Q: What is the target, and where does the binder sit on it?

A: The target is an IS200-like transposase from an unclassified Planctomycetota bacterium. The site centres on an exposed beta strand and the helices and loops around it.

Q: Here is the target sequence: MKKIIGYMLTWTAYGSWLQGDRRKYVKDGQILDPNPSLENHNKECLQYPAVSLNLVQRELINKAIHEEAAELKQAIHALAVRTNHVHLVVDCNFISVASAVSHYKNAARLKLQENGFIGKLWTKGYSVRYCFNDTQLNNVIKYVNNHNAEHSSENPQLHVGG

And here is the starting design, a 75-residue minibinder: METEKFKSLKEALELVQFIIAEQPGVKSLKFKKSGDDYIFTGYDKDGNKILTIIVEKDEDGDYVVIVDIYNDDLD

Predicted complex (target, then binder):
Amino acid sequence: MKKIIGYMLTWTAYGSWLQGDRRKYVKDGQILDPNPSLENHNKECLQYPAVSLNLVQRELINKAIHEEAAELKQAIHALAVRTNHVHLVVDCNFISVASAVSHYKNAARLKLQENGFIGKLWTKGYSVRYCFNDTQLNNVIKYVNNHNAEHSSENPQLHVGG
Amino acid sequence: METEKFKSLKEALELVQFIIAEQPGVKSLKFKKSGDDYIFTGYDKDGNKILTIIVEKDEDGDYVVIVDIYNDDLD
């Protein structure tokens, strides 16, 4: 009944997993069921070196994603390319979410390969958070933009803290 | 007697159907209610997990849909 107006995509560099980001947007402190995607990725990801994206690689990925969005005619509201993950907020358009993720992951991979990357770039899988109203869309945009601000002014330290 | 609560679940199920249509390999679906959350897990013909769909309410009472996809075709 409600229409999807946009969505936030999240995926990780090989050897990294997203924990807690959904919890942060949906319910502070609420723990969902154990993340089966994380367990599966742990079994697979240690077959190749873990990937941490340097500044040049993050800039190349940023450009590739913007170029691909133009090709897909999909408006980007926010994009953050971090050392071990990507957040992307876009409008809905005529392509499926699965197709959009495939295009963005592939465009980034091809761009890095042209620039000397060897190995496995992305962890299999992704997360999507659907937005059904402007408030939800603005919340994910703010979340992604705060990631960009944190990059500008903070240490590169990332920990899930115990 | 609680028609609003039933209507909200019906809308969640319609969204689940829409999301699954983007994942053609899903052959079975398991449902679990955990507190106020509705959790759907989709499996392929061999029993491997393909996705998890979580439907829950946000702070404003609107439902939120979060999907984890475990195996896309890209490396």
């Amino acid at each position: 009944m409600k229409k999807i107006i946009g969505y936030m995509l999240t995926w990780t560099a090989y050897g990294s997993w997203l924990q807690g980001d959904r919890r942060k947007y949906v319910k502070d402190g609420q723990i969902l069921d154990p993340n089966p995607s994380l367990e599966n990725h742990n079994k697979e990801c240690l077959q190749y070196p873990a990937v941490s994206l340097n500044l040049v690689q993050r800039e190349l990925i940023n450009k590739a994603i913007h170029e691909e969005a133009a090709e897909l005619k999909q408006a980007i509201h926010a994009l953050a390319v971090r050392t071990n993950h990507v957040h992307l907020v876009v409008d809905c358009n005529f392509i499926s979410v699965a197709s959009a993720v495939s295009h963005y992951k592939n465009a980034a991979r091809l761009k890095l390969q042209e620039n000397g990357f060897i190995g496995k770039l992305w962890t299999k899988g992704y997360s999507v958070r659907y937005c059904f109203n402007d408030t939800q869309l603005n919340n994910v945009i703010k979340y992604v933009n705060n990631h960009n601000a944190e990059h500008s002014s903070e240490n590169p330290q990332l920990h899930v803290g115990g | 007697m609680e028609t609003e609560k039933f209507k909200s679940l019906k809308e969640a199920l319609e969204l689940v159907q829409f999301i699954i249509a983007e994942q053609p390999g899903v052959k079975s679906l398991k449902f679990k209610k955990s507190g106020d959350d509705y959790i759907f897990t989709g499996y392929d013909k061999d029993g491997n997990k393909i996705l998890t769909i979580i439907v829950e309410k946000d702070e404003d009472g609107d439902y939120v849909v979060i999907v984890d996809i475990y195996n896309d075709d890209l490396d």

How do they meet?

A: The binder's fourth strand pairs with the target's strand: binder Val65, Val67 and Ile69 make backbone hydrogen bonds to target Tyr130, Val128 and Tyr126. Its first helix and its tail rest alongside. All structures and binding changes here are computed, not measured. Each candidate adds mutations to the template, meaning the best binder so far.

Q: Is binding preserved with leucine 15 to methionine and glutamate 22 to arginine?

A: No, predicted binding is greatly reduced. In the template's first helix, Leu15 touches target Phe132, and Glu22 lies against target Ser96 and Val97. The candidate cannot be placed reliably, and neither mutation can be blamed alone.

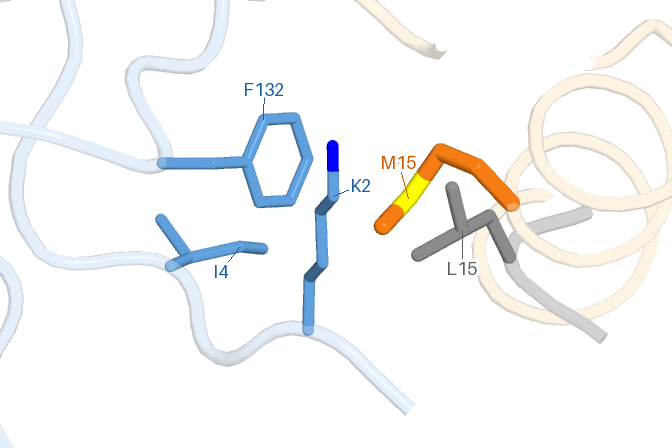
Leucine 15 to methionine is shown near target Ile4 and Phe132, with the old side chain gray, the new one orange and target residues blue. These views use one predicted model apiece and draw its polar contacts as dashes; the text follows the consensus of the predictions, so the two can differ.

Q: Is the candidate with isoleucine 39 to asparagine and aspartate 72 to leucine predicted to bind more strongly?

A: No, it is predicted to bind more weakly. Binder Ile39, in the second strand, has no lasting target contact, but Asp72 in the tail forms a salt bridge with target Lys105 and hydrogen bonds to the backbone of target Gly125. A leucine side chain can do neither, which may contribute, though the new arrangement is uncertain.

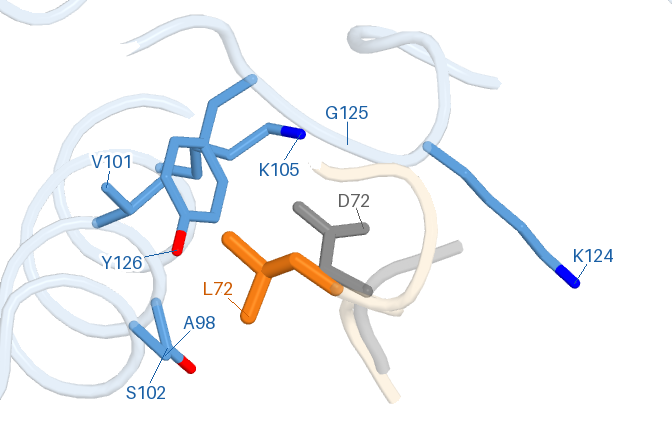
Aspartate 72 to leucine is shown with target Lys105, Gly125 and Tyr126.

Q: Do tyrosine 63 to phenylalanine and aspartate 68 to tyrosine make a weaker or stronger partner?

A: Weaker, by prediction. Both lie in the pairing strand, where Tyr63 touches target Lys2 and makes a backbone hydrogen bond to target Gln136, while Asp68 forms a salt bridge with target Arg22 and a hydrogen bond with target Ser127. No dependable complex emerges to show which change matters.

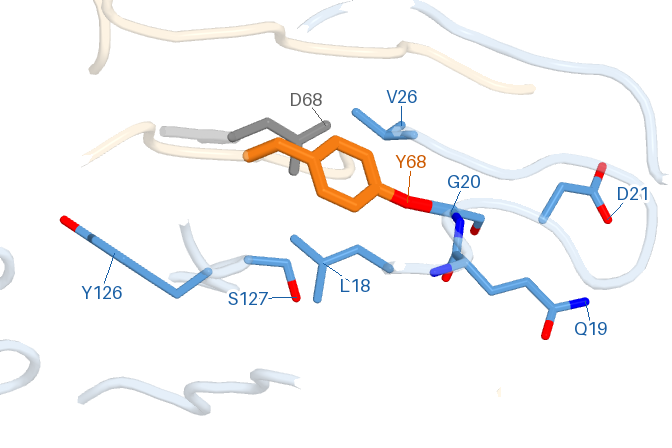
Aspartate 68 to tyrosine is shown with target Asp21, Tyr126 and Ser127.

Q: Does binding survive isoleucine 54 to valine with isoleucine 66 to leucine?

A: It is predicted to fall. Binder Ile54, in the third strand, rests on target Leu32, while Ile66 only grazes the target's strand. Both swaps are conservative, yet the candidate has no convincing placement, and the contacts do not explain why.

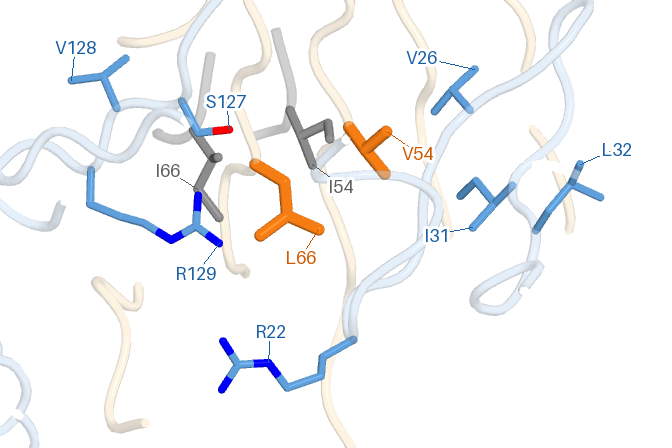
Isoleucine 54 to valine and isoleucine 66 to leucine are shown with target Leu32 and Arg129.

Q: Should leucine 74 to lysine bind more strongly?

A: No, weaker binding is expected. Leu74, in the binder's tail, lies against target Ser102 and Lys105. Where the lysine settles is unclear, but it plausibly trades a nonpolar contact for repulsion between like charges.

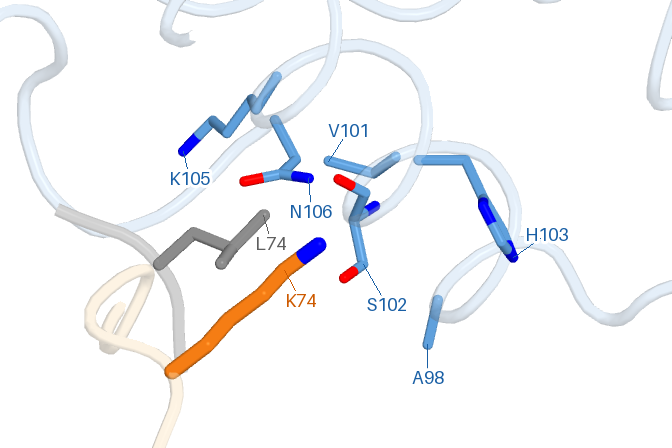
Leucine 74 to lysine, laid onto the template's pose, is shown near target Ser102 and Lys105.

Q: Is the candidate with isoleucine 66 to arginine and aspartate 68 to tyrosine a weaker or stronger partner?

A: Weaker, the prediction suggests. The pairing strand gains a positive charge near target Arg129 and loses the acid that meets target Arg22. That may suit this basic patch poorly, though the candidate's own contacts are unresolved.

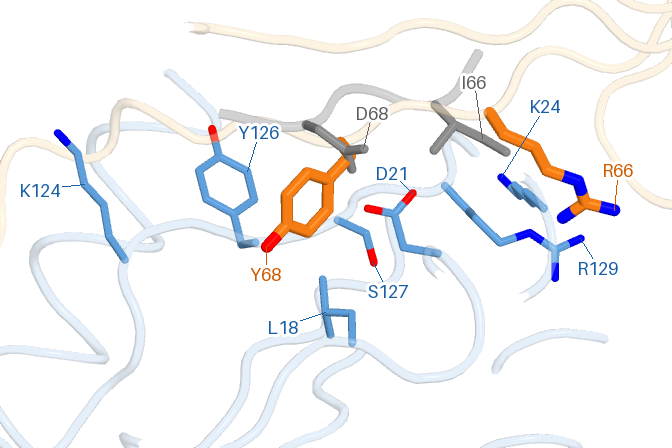
Isoleucine 66 to arginine and aspartate 68 to tyrosine are shown with target Ser127 and Arg129.

Q: Is binding preserved with glutamate 56 to arginine and aspartate 68 to arginine?

A: No, computed binding drops sharply. Binder Glu56, in the third strand, touches target Lys27, and Asp68 pairs with target Arg22. Reversing both charges beside basic residues could be repulsive, but there is no trustworthy structure to confirm it.

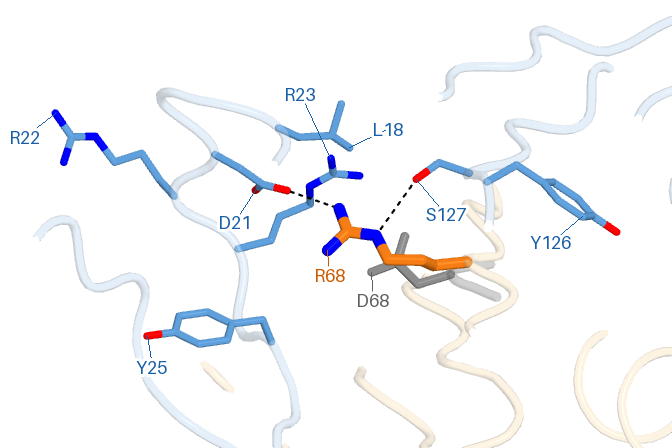
Aspartate 68 to arginine is shown with target Arg22 and Ser127.

Q: Are aspartate 58 to tyrosine and aspartate 68 to isoleucine predicted to strengthen binding?

A: No, they are predicted to weaken it greatly. Binder Asp58, in the third strand, just brushes target Gln136, and isoleucine cannot reproduce the polar contacts of Asp68. The binder's position becomes uncertain, and the two effects cannot be separated.

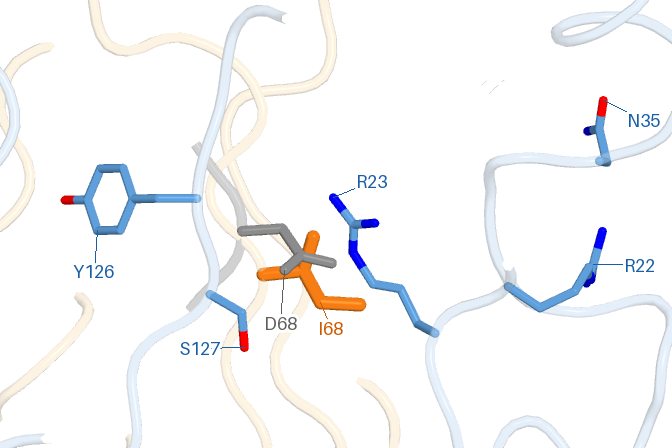
Aspartate 68 to isoleucine is shown with target Arg22, Tyr126 and Ser127.

Q: Weaker or stronger with isoleucine 39 to asparagine and tyrosine 70 to glutamine?

A: Much weaker, as modelled. Binder Tyr70, just past the pairing strand, leans on target Pro36 and Ser37, and the candidate finds no clear seat. Losing the ring may matter, or a polar residue at 39 may unsettle the binder's fold.

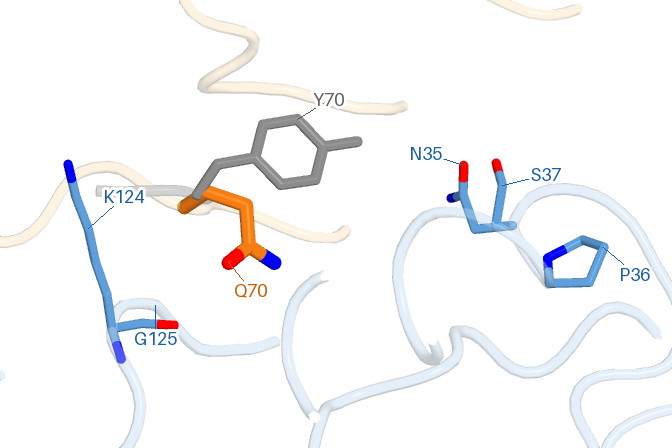
Tyrosine 70 to glutamine is shown with target Pro36 and Ser37.

Q: Is binding preserved with lysine 32 to tyrosine?

A: Yes, predicted binding is essentially preserved. Lys32, in the binder's first strand, makes no consistent target contact, and tyrosine only skims target Asp28, so the position seems peripheral. The mutation is not kept.

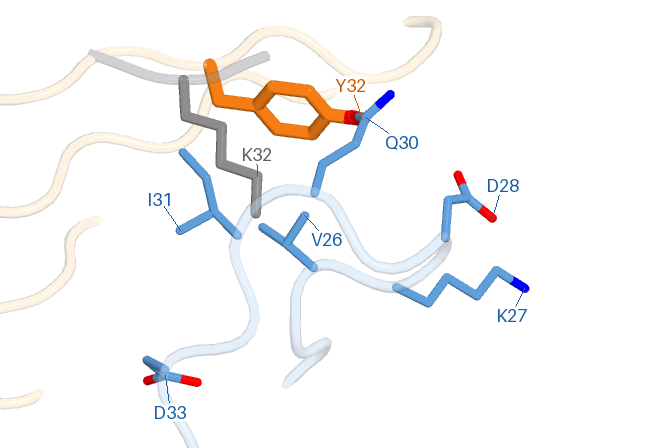
Lysine 32 to tyrosine is shown with target Lys27 and Asp28.

Q: Should isoleucine 19 to glutamate with glutamate 56 to glutamine bind more strongly?

A: No, predicted binding is comparable. Binder Ile19, in the first helix, rests on target Tyr130, whereas Glu19 touches and hydrogen bonds to target Ser127. Binder position 56 loses its contact with target Lys27. The whole binder sits differently, so this does not show that glutamate suits the original spot. The template stays.

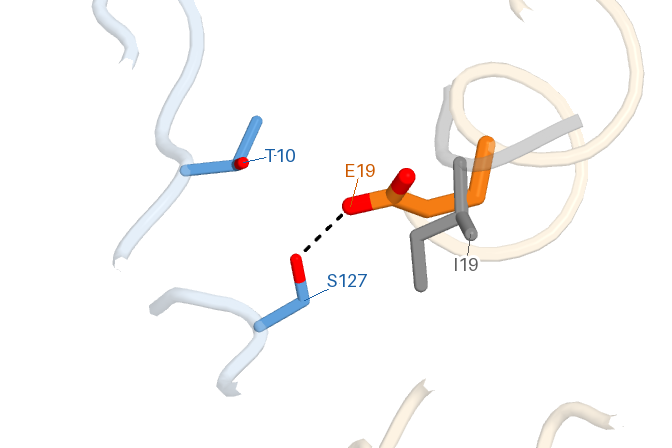
Isoleucine 19 to glutamate is shown near target Thr10 and Ser127, with the old binder laid onto the new pose.

Q: Does aspartate 72 to serine make a weaker or stronger partner?

A: A weaker one, by prediction. Serine is short and uncharged, so it cannot keep the salt bridge to target Lys105, and no reliable placement emerges. With only one mutation here, the case for an acid at this position is firmer.

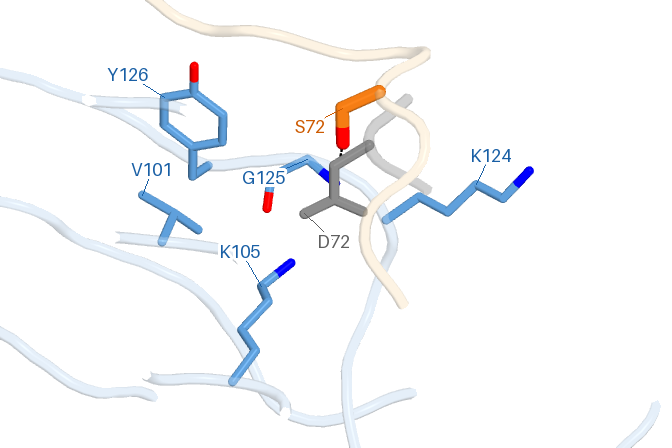
Aspartate 72 to serine is shown with target Lys105, Gly125 and Tyr126.

Q: Is binding preserved with aspartate 37 to leucine and isoleucine 54 to valine?

A: Preserved and greatly improved, according to the prediction. Binder position 37, in the second strand, gives up a salt bridge with target Lys27, and position 54 leaves target Leu32. Neither new residue holds a steady contact, although binder Tyr70 gains one with target Leu38. These contacts hardly explain so large a gain. Valine 54 also appears in an earlier, poorer candidate, but neither mutation is tested alone. Both enter the template.

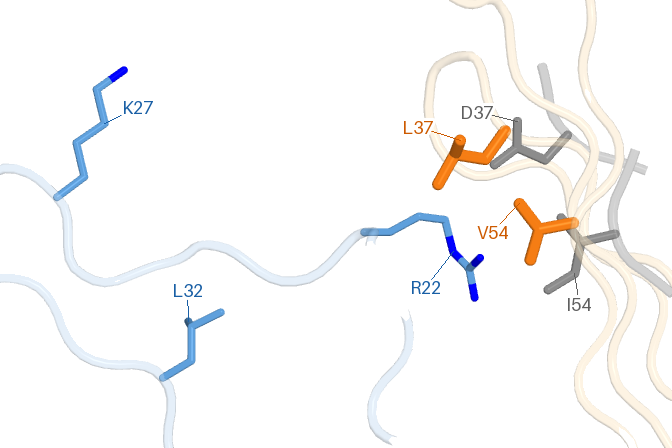
Aspartate 37 to leucine and isoleucine 54 to valine are shown with target Arg22, Lys27 and Leu32.

Q: On that template, is tyrosine 63 to methionine predicted to bind more strongly?

A: Yes, modelled binding is stronger. Binder Met63 keeps the backbone hydrogen bond to target Gln136 and adds packing against target Lys2 and Phe132, perhaps because a flexible chain fits better than a rigid ring. Elsewhere, binder Glu14 gains contact with target Met1, while binder Tyr70 leaves target Leu38. Methionine is carried forward.

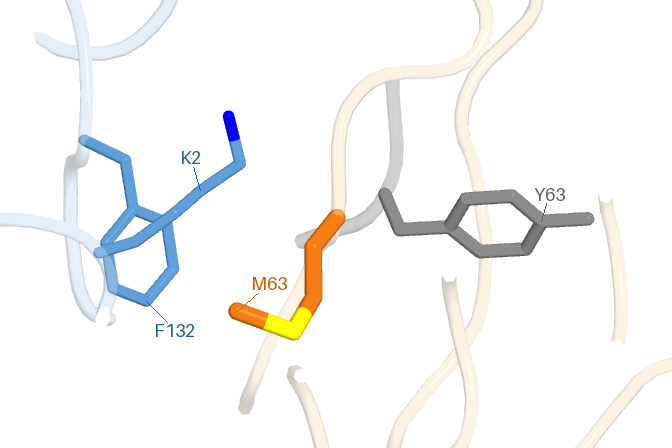
Tyrosine 63 to methionine is shown with target Lys2 and Phe132.

Q: Do glutamate 14 to aspartate and isoleucine 69 to leucine give a weaker or stronger partner?

A: Far weaker, the prediction indicates. Glu14, in the binder's helix, touches target Met1 and hydrogen bonds to its backbone, but the shorter aspartate scarcely reaches it. Binder Leu69 keeps isoleucine's backbone pairing and packing with target Tyr126, and binder Ile66 picks up target Tyr25. Lost reach is a plausible cause, though altered branching at 69 may also count. Neither is kept.

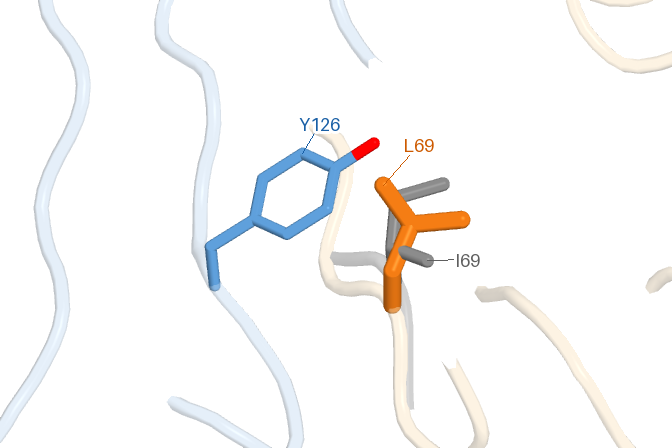
Isoleucine 69 to leucine is shown with target Tyr126.

Q: Is binding preserved with leucine 15 to methionine and isoleucine 66 to aspartate?

A: It is predicted to be preserved and improved. Binder Met15 retains leucine's contacts with target Ile4 and Phe132 and also reaches target Met1 and Tyr130. Binder Asp66 still lies against target Arg129, now with a salt bridge. Binder Val64 also meets that arginine, while Val67 loses a backbone hydrogen bond to target Ser127. Broader packing and charge pairing may both help, and both mutations join the template. In hindsight, arginine 22 looks the likelier problem in the first candidate.

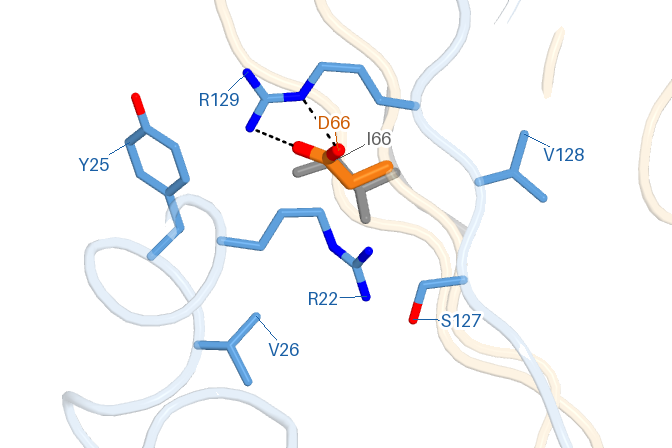
Isoleucine 66 to aspartate is shown with target Arg22, Tyr25 and Arg129.

Q: Is aspartate 68 to lysine expected to bind more strongly?

A: No, computed binding is comparable. Binder Lys68 loses the links to target Arg22 and Ser127, only brushing target Tyr126 and Ser127. The contacts do not explain this tolerance, though Asp66 may now anchor the region. It cautions against blaming position 68 alone for the earlier paired losses. The template keeps aspartate.

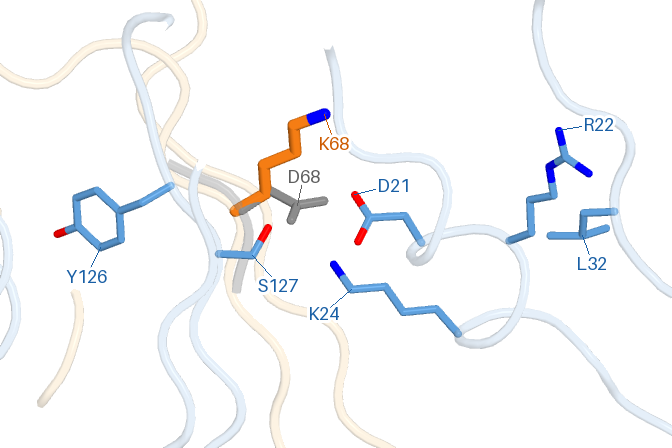
Aspartate 68 to lysine is shown with target Arg22, Tyr126 and Ser127.

Q: Which design comes out best overall?

A: The one carrying Met15, Leu37, Val54, Met63 and Asp66, which is predicted to bind far better than the start, with a confidently modelled interface. Its sequence is: METEKFKSLKEALEMVQFIIAEQPGVKSLKFKKSGDLYIFTGYDKDGNKILTIVVEKDEDGDMVVDVDIYNDDLD

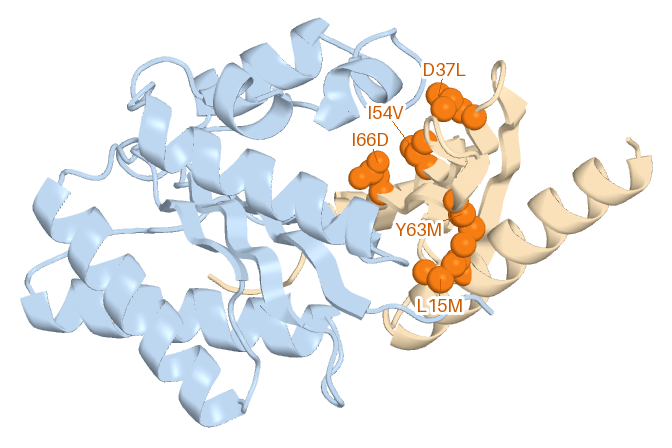
The whole complex is shown with the target pale blue, the binder pale orange and side chains that differ from the start as orange spheres.

Q: What does this target want from a binder?

A: The predictions favor a strand that pairs through binder Val65, Val67 and Ile69, backed by nonpolar packing. Methionines at 15 and 63, with Phe18 and Ile19, cover the target's amino terminus and its Tyr130 and Phe132. Binder Leu37 and Val54 are favored as a pair, with Leu37 touching target Tyr25 in the final model.

They also favor acids facing the target's basic residues: Asp72 at target Lys105 and probably Asp66 at target Arg129, while Asp68 is replaceable, by lysine at least, in the final design. They argue against removing the acid at 72, putting lysine in place of Leu74, or shortening Glu14 while changing Ile69. Arginine at 22, 56 or 66 and asparagine at 39 also look unpromising, though each is seen only alongside another mutation.